# Side-chain replacements in an antibody Fv against a halobacterial winged helix-turn-helix protein

An acidic, well-hydrated protein surface is a difficult site to bind, because every carboxylate that a binder covers gives up water and needs a polar partner in return. The target here, a winged helix-turn-helix domain-containing protein from Halobacteria, posed this problem with a sequence rich in aspartate and glutamate.

Target sequence: MSSTKDSPNTEDSGAYAEDSALTQLLGNGPKVSIIAAFLADPDPEFDYNVTEIADLAGVSRNTVYRHLDDLVDIGVIQKTRESGGSPRYKLNEDNAAAKRMAQLEWDLIDVLYEEE

Starting antibody Fv: VH: QVQLQQSDAELVKPGASVKISCKASGYTFKNLYIHWVKQKPEQGLEWIGYIRVYDGGSKYNEKFKGKATLTADKSSSTAYMQLNSLTSEDSAVYFCKMHNSKYWGQGTTLTVSS VL: DIVMTQSQKFMSTSLGNRVSVTCKASQNVYFGLAWFQQKPGQSPKTLIYSTDFRASGVPDRFTGSGSGTDFTLTINNVQSEDLAEYFCQQYNKFPQTFGGGTKLEIK

Modelled complex:
């Protein structure tokens, strides 16, 4: 089994989530990286399949599968539809925790970049 | 330190095309999204669309499909908006704006005149 | 498209007063509502996002409220530097749309 499925791609490419304000504060744990990928999207109705989530979060597809159910159970992420037999997911903008994480991302961008 | 620097004002003739740039500095997020907004003095603000700088993923207001084309260069953290087949209705100030933040570009004034 | 209506195009007030700028959406936009301030010759400045969250550096005298279709920007203790035009924007559904603006004058 290739080790690239269990880790971010390359060191120099930096996983997308690694560069987010949220991951700069909380580290690059899989759940944080998945959440950060969703928070960055301006389209609240845009949904992703597991491959897209993995690419944006910089984690393997298996890692997404392992953690996605928890995020759905908490209600921060919601399953929207099947597309081509694959489930799709979006940020649940009506969820209070999701709203507060979006606010945190907003505030972190200000804090991390305003002072320099 | 975060700055969105837009290209200089343009004076162009009807029928021409123009490409306006928006360079983000002091910001290195891979998921950098840039919105574009049109402002005419008597018509207010209109959202044109957004682009994800890293891979060019974009979404457009239907009103601007065919008029505007959004592109990006991730190596320079620069978003571009090309406006085609210009008419006097395209004369406006165009702003770029960073998503999920307070940062706006300074605006680029486009004047379409014979 | 969701039409954002700011019925008050102009407002005039005195220093220290409280003013309310209203914004009505033609459809439910939930909490996806922002307020911007724009002074002549300048870029818009973000004041409020997500209905009632102040952007950093925005004075406490600016507050946002509402939900669904009816939204209000309240400016308490109006200061001379609040002379500006104020716009609402919904970003809950595409295309994102703006209100027509409300110009605040200070006597």
């Amino acid at each position: 089994m290739s080790s690239t499925k269990d880790s971010p791609n390359t060191e120099d490419s930096g996983a997308y989530a690694e560069d987010s304000a949220l991951t700069q504060l909380l580290g690059n744990g899989p759940k944080v990286s998945i959440i950060a990928a969703f928070l960055a999207d301006p389209d609240p109705e845009f949904d992703y399949n597991v491959t897209e989530i993995a690419d944006l979060a910089g984690v393997s597809r298996n890692t997404v599968y392992r953690h996605l159910d928890d995020l759905v159970d908490i209600g921060v992420i919601q399953k929207t539809r099947e597309s081509g037999g694959s489930p799709r997911y979006k940020l649940n903008e009506d969820n209070a925790a999701a709203k507060r994480m979006a606010q945190l991302e907003w505030d972190l961008i200000d804090v991390l970049y305003e002072e320099e | 330190q975060v700055q969105l620097q837009q290209s200089d004002a343009e004076l162009v003739k009807p029928g021409a095309s123009v490409k306006i740039s928006c360079k983000a500095s002091g910001y290195t997020f891979k998921n950098l999204y840039i919105h574009w907004v049109k402002q005419k003095p008597e018509q207010g603000l209109e959202w044109i669309g957004y682009i994800r700088v890293y891979d060019g993923g974009s979404k457009y207001n239907e009103k601007f499909k065919g008029k505007a084309t959004l592109t990006a260069d991730k190596s320079s953290s620069t978003a571009y908006m090309q406006l085609n087949s210009l008419t006097s209705e395209d004369s406006a100030v165009y702003f770029c704006k960073m998503h999920n933040s307070k940062y706006w570009g300074q605006g680029t004034t486009l004047t379409v005149s014979s | 498209d969701i039409v954002m209506t700011q019925s008050q195009k102009f407002m005039s007030t005195s220093l220290g007063n409280r003013v309310s700028v209203t914004c009505k959406a033609s459809q439910n936009v939930y909490f996806g509502l922002a307020w911007f301030q724009q002074k002549p010759g300048q870029s818009p400045k973000t004041l409020i996002y997500s209905t009632d969250f102040r952007a950093s550096g925005v004075p406490d005298r600016f507050t946002g409220s509402g939900s669904g279709t009816d939204f209000t920007l309240t400016i308490n203790n109006v200061q001379s530097e609040d002379l500006a035009e104020y716009f609402c924007q919904q970003y809950n559904k595409f295309p994102q749309t703006f209100g027509g603006g409300t110009k605040l004058e200070i006597k």

All structures and binding effects described here were predicted by computation, and none is an experimental finding. Residues are numbered sequentially along each chain, not by an antibody scheme. Each variant was made from, and compared with, the best design up to that point, called the template. The starting Fv could not be placed reliably on the target.

## Heavy-chain K30F + Y103A

Once heavy-chain K30F + Y103A was made, the predicted interaction with the target was weakened. The replacements removed a positive charge from CDR-H1 and an aromatic ring from CDR-H3. Neither design had a dependable binding mode, so contacts could not explain the decline. The starting Fv remained the template.

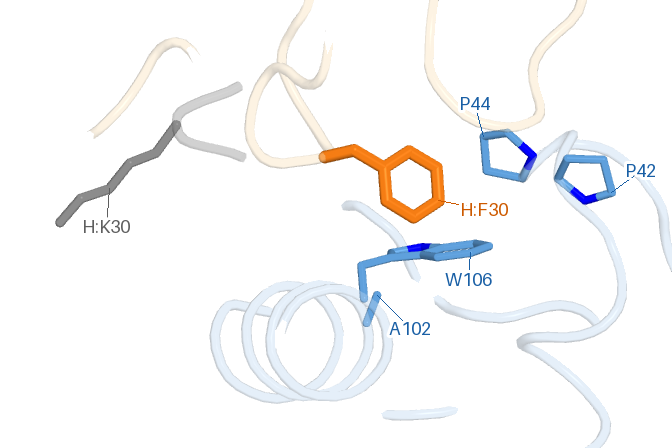
Heavy-chain K30F, with the old binder laid onto the new pose, showing the old side chain in gray, the new one in orange and target P42, P44, A102 and W106 in blue. Dashes in these pictures mark polar contacts in a single prediction; only those that persist from model to model count as bonds in the text.

## Heavy-chain H99V

The variant carrying heavy-chain H99V underperformed the template in predicted binding. Valine removed the hydrogen-bonding ring of this CDR-H3 histidine, but the Fv's placement was uncertain before and after, so no particular lost contact could be blamed. Histidine was kept.

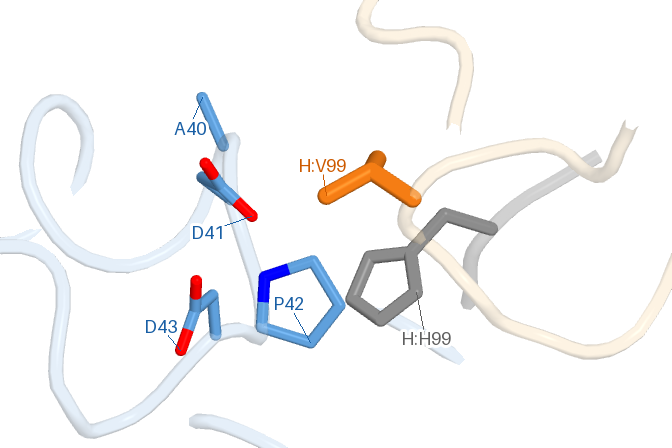
Heavy-chain H99V with target A40, D41, P42 and D43.

## Heavy-chain F29S + R52H

Heavy-chain F29S + R52H appeared beneficial to modelled binding, and a defined complex emerged. In CDR-H1, S29 lay at the edge of target E18, D19 and Y113, while H52 in CDR-H2 rested against target Y16. A small hydroxyl plausibly suited the acidic loop, and a compact ring the tyrosine, although neither replacement was tested alone. Both were carried forward.

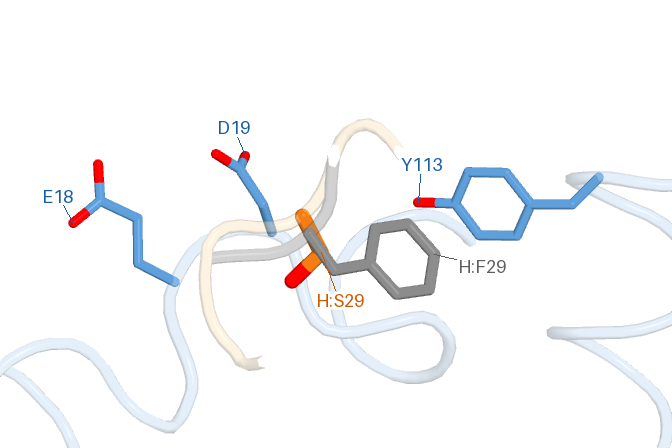
Heavy-chain F29S, with the old binder laid onto the new pose, beside target E18, D19 and Y113.

## Heavy-chain N31L + S101R

For heavy-chain N31L + S101R, predicted binding was sharply down. In the template, N31 of CDR-H1 packed against target Y16, and S101 of CDR-H3 grazed target W106 and I109. The variant no longer docked in a reliable orientation. Leucine may have lacked a useful polar group, or arginine may have been too large beside the target helix, but the two effects could not be separated. Neither replacement was retained.

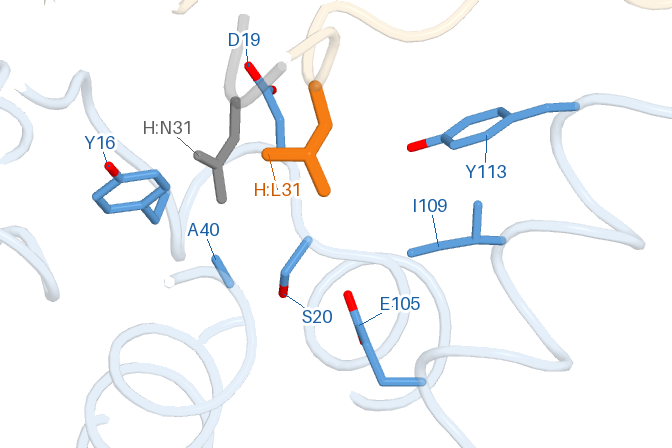
Heavy-chain N31L with target Y16, D19, S20, A40, E105, I109 and Y113.

## Heavy-chain Y33F

With heavy-chain Y33F in place, the computed interaction was strengthened. The CDR-H1 tyrosine had lain against target A40, D41 and P42, and phenylalanine kept those contacts while adding target Y16. Nearby, heavy-chain K30 gained packing and a salt bridge with target E18, whereas heavy-chain D55 lost its hydrogen bond to target Y16. Without its hydroxyl, the ring probably fitted better among these largely nonpolar side chains. This variant became the template.

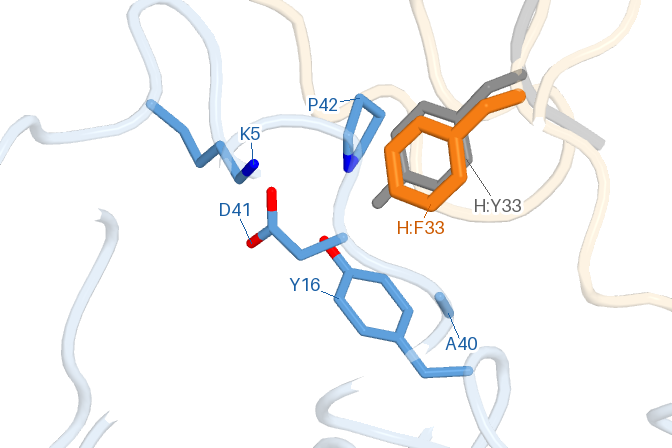
Heavy-chain Y33F with target K5, Y16, A40, D41 and P42.

## Heavy-chain Y54D

The Fv bearing heavy-chain Y54D was predicted to bind less well than the template. The CDR-H2 tyrosine had only brushed target D12, and aspartate made similarly faint contact with target D12 and G14. Heavy-chain K65 gained packing against target D6, but repulsion between the new carboxylate and target D12 may have outweighed it. Tyrosine was retained.

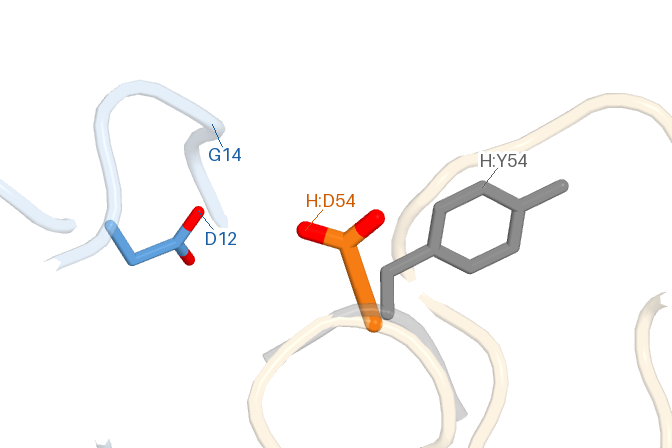
Heavy-chain Y54D with target D12 and G14.

## Light-chain N92S

Light-chain N92S appeared highly beneficial to predicted binding. Asparagine and serine at this CDR-L3 position both hydrogen-bonded to target E93. Elsewhere, the backbone of light-chain S50 gained a hydrogen bond to target Q103, while hydrogen bonds were lost from heavy-chain K59 to the target T4 backbone and from light-chain Y49 to target D107. The shorter donor may have let the light chain settle more favorably against the target helix, although the contacts did not account for so large a gain. The replacement was carried forward.

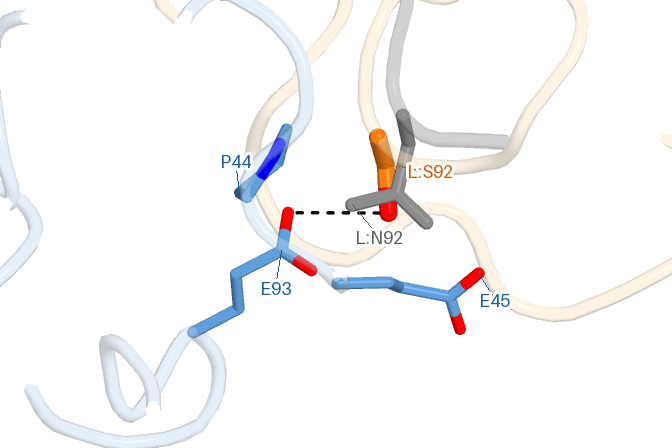
Light-chain N92S with target P44, E45 and E93.

## Heavy-chain G26R

For heavy-chain G26R, computed binding was essentially flat. Glycine in CDR-H1 had skimmed target Y113, and arginine added only a marginal contact with target E116, without a salt bridge. An opposite charge near the end of the target chain probably stayed too solvated to help. The template was unchanged.

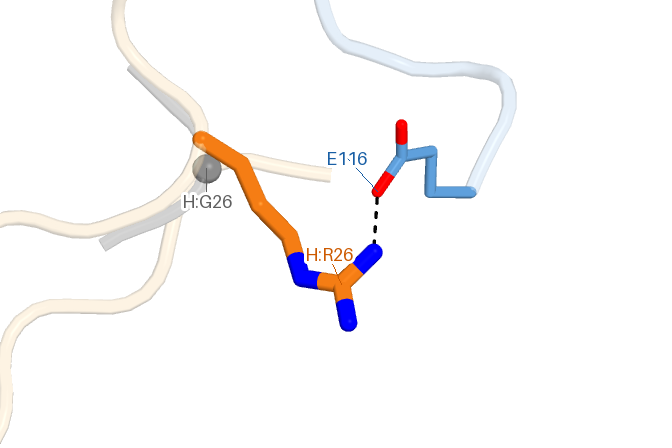
Heavy-chain G26R with target E116.

## Light-chain Q96Y

Once light-chain Q96Y was made, the modelled interaction stayed about as strong as in the template. Tyrosine preserved the CDR-L3 glutamine's hydrogen bond to the target P42 backbone and also packed against that proline, as light-chain F94 now did. Heavy-chain K102 gained packing with target D110. However, the salt bridge from heavy-chain K59 to target D43 and the hydrogen bond from light-chain S56 to target D110 disappeared. Gains and losses seemingly cancelled, and glutamine was kept.

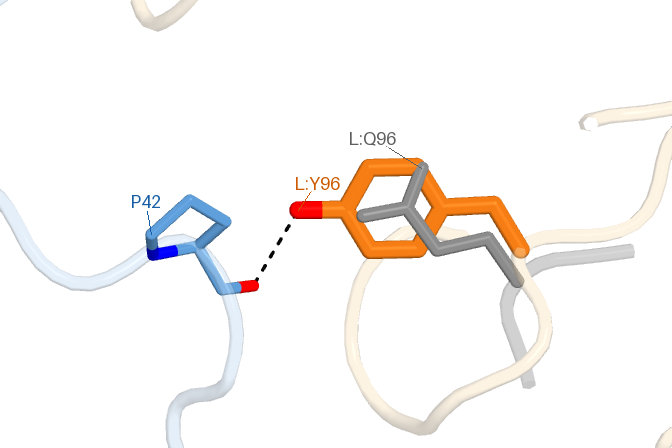
Light-chain Q96Y with target P42.

## Light-chain Y91D

The variant with light-chain Y91D roughly matched the template in predicted binding. Both side chains at this CDR-L3 position made only glancing contact with target P42 and P44. The ring apparently contributed little, and even a negative charge was tolerated. The replacement was not adopted.

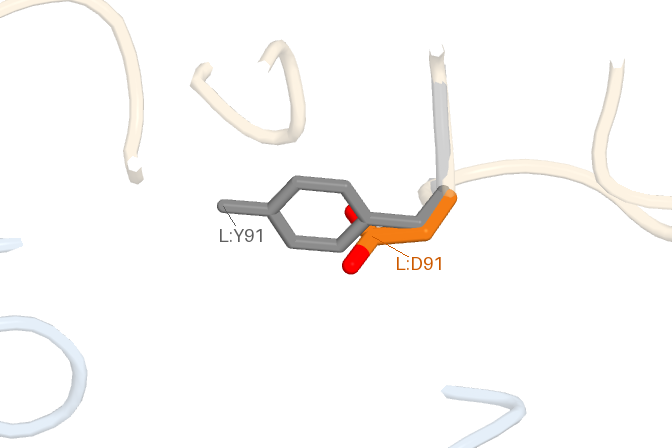
Light-chain Y91D, with no target residue near enough to be drawn.

## Heavy-chain F33W

Heavy-chain F33W appeared inconsequential for computed binding. Like phenylalanine, tryptophan packed against target Y16 and P42. It also reached target K5 and exchanged packing with target A40 for a hydrogen bond to that residue's backbone. Heavy-chain K102 gained contact with target D110, but heavy-chain K30 lost its salt bridge to target E18. The site seemed to accept a larger aromatic group without rewarding it, and phenylalanine stayed.

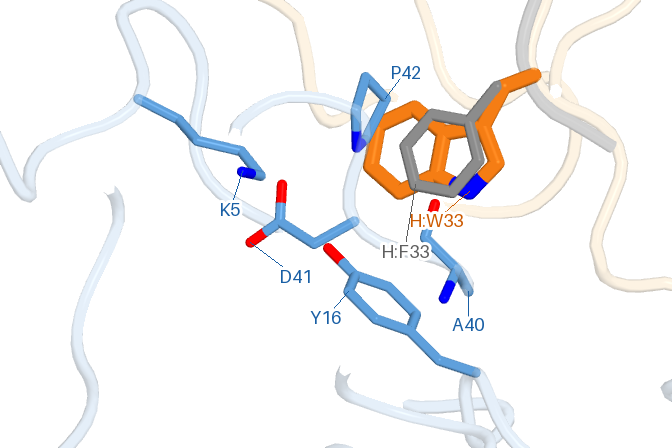
Heavy-chain F33W with target K5, Y16, A40, D41 and P42.

## Light-chain Y91N

For light-chain Y91N, predicted binding was about level with the template. Asparagine, like tyrosine and aspartate, remained on the fringe of target P42 and P44. Similar results with aromatic, acidic and neutral polar side chains suggested that this position did little at the interface. The template kept its tyrosine.

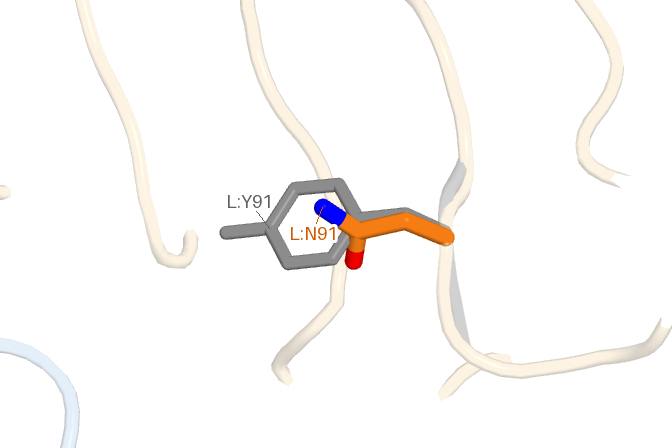
Light-chain Y91N, with no target residue within drawing range.

## Heavy-chain G57D + light-chain F94L

After heavy-chain G57D + light-chain F94L, the predicted interaction was stronger. The CDR-H2 glycine had lain loosely beside target S7, P8 and N9, whereas aspartate hydrogen-bonded to target Y16. In CDR-L3, leucine packed against target D43, where phenylalanine had only grazed target D43 and E45. Heavy-chain H52 also gained a hydrogen bond to the target A15 backbone, while heavy-chain D55 lost a backbone-to-backbone bond with target T10.

Each replacement turned a marginal contact into a definite one, so either or both could have produced the gain. Both entered the template.

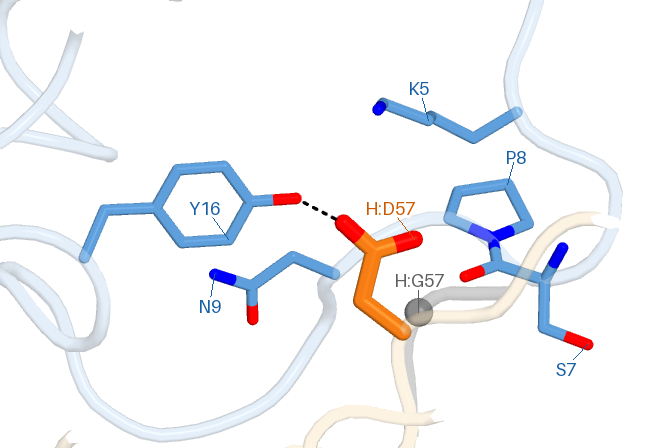
Heavy-chain G57D with target K5, S7, P8, N9 and Y16.

## Heavy-chain D57Q + light-chain P95Y

The Fv carrying heavy-chain D57Q + light-chain P95Y fell short of the template in modelled binding. Glutamine still hydrogen-bonded to target Y16, and neither residue at light-chain position 95 contacted the target consistently. The losses lay elsewhere: heavy-chain H52 and H99 lost hydrogen bonds to the backbones of target A15 and A40, respectively, and heavy-chain D55 no longer packed against target A15. The longer glutamine may have displaced CDR-H2, or removing proline may have reshaped CDR-L3. The pair was discarded.

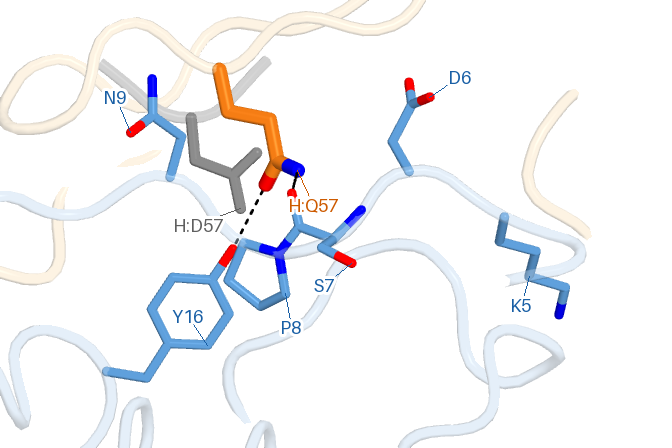
Heavy-chain D57Q with target K5, D6, S7, P8, N9 and Y16.

## Heavy-chain N31W + light-chain F53L

Heavy-chain N31W + light-chain F53L appeared detrimental to predicted binding. Asparagine had packed against target Y16 and hydrogen-bonded to its backbone, while tryptophan lay instead against target S20, A37 and A40. Heavy-chain F33 and H52 both lost their packing with target Y16, and the histidine also lost its bond to the target A15 backbone. In CDR-L2, leucine kept the phenylalanine's contact with target Q103 but not with target D107.

Disruption around target Y16 was a plausible cause, although the light-chain replacement may also have contributed. Neither was kept.

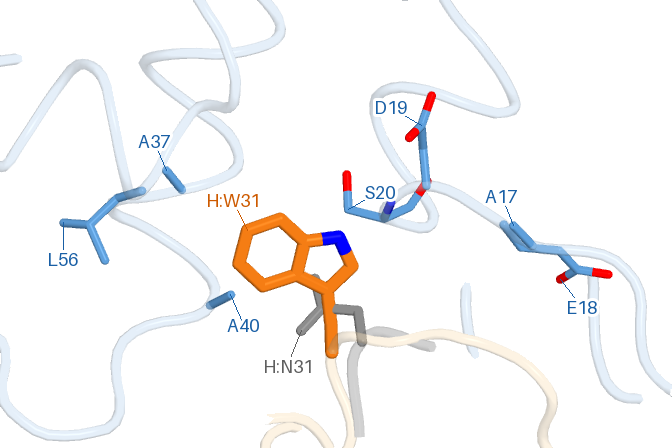
Heavy-chain N31W with target A17, E18, D19, S20, A37, A40 and L56.

## Heavy-chain F33R

For heavy-chain F33R, computed binding was steeply down. Phenylalanine had sat against target Y16, A40 and P42, and with arginine no trustworthy complex was obtained. Since tyrosine, phenylalanine and tryptophan had all supported a defined complex, this patch probably favored an uncharged aromatic ring despite the target's overall acidity. The template was retained.

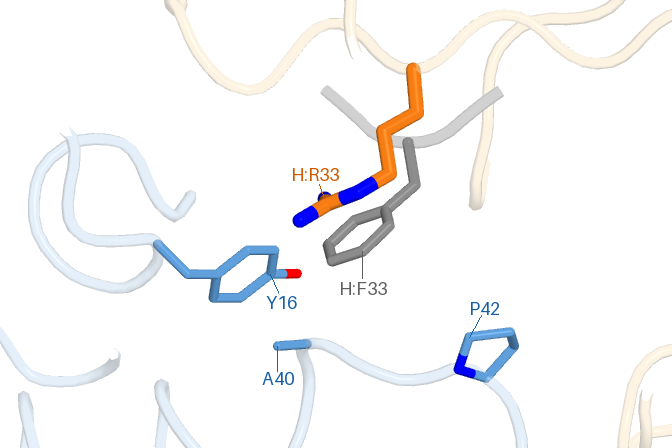
Heavy-chain F33R with target Y16, A40 and P42.

## Heavy-chain F29S + Y33F + R52H + G57D with light-chain N92S + F94L

The best design combined these six replacements. It had a confidently modelled interface and was predicted to bind far better than the starting Fv.

Final sequences: VH: QVQLQQSDAELVKPGASVKISCKASGYTSKNLFIHWVKQKPEQGLEWIGYIHVYDGDSKYNEKFKGKATLTADKSSSTAYMQLNSLTSEDSAVYFCKMHNSKYWGQGTTLTVSS VL: DIVMTQSQKFMSTSLGNRVSVTCKASQNVYFGLAWFQQKPGQSPKTLIYSTDFRASGVPDRFTGSGSGTDFTLTINNVQSEDLAEYFCQQYSKLPQTFGGGTKLEIK

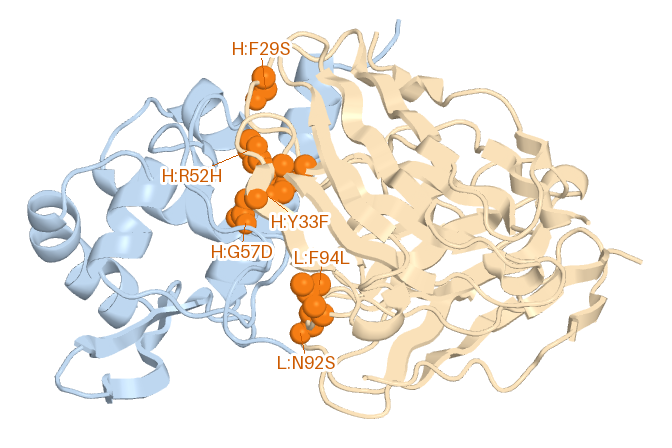
The whole final complex, with the target in pale blue, the binder in pale orange and the side chains that differ from the start as orange spheres.

The predictions favored a heavy chain that enclosed target Y16 and the A40 to P42 segment. This called for an aromatic ring at heavy-chain position 33, with phenylalanine or tryptophan preferred to tyrosine. Around it lay compact hydrogen-bonding side chains: heavy-chain N31, H52 and H99 engaged the target backbone, and heavy-chain D57 bonded to target Y16. The small heavy-chain S29 bonded to the backbone of target D19. Support for positions 29, 31, 52 and 57 came only from paired replacements.

In the light chain, the predictions favored serine over asparagine at position 92 as the partner of target E93, and L94 accompanied a further gain. Light-chain F31, Y49 and F53 laid aromatic rings along the target helix from A98 to D107, and light-chain D52 paired with target K99, although none of these was tested alone. Replacements at light-chain positions 91 and 96 and heavy-chain position 26 made little difference.

The predictions disfavored arginine at heavy-chain position 33, aspartate at 54, valine at 99 and, less certainly, bulky nonpolar residues at 31. No variant that added an arginine improved on its template, so on this acidic target they favored fitted rings and short hydrogen-bonding groups over added positive charge.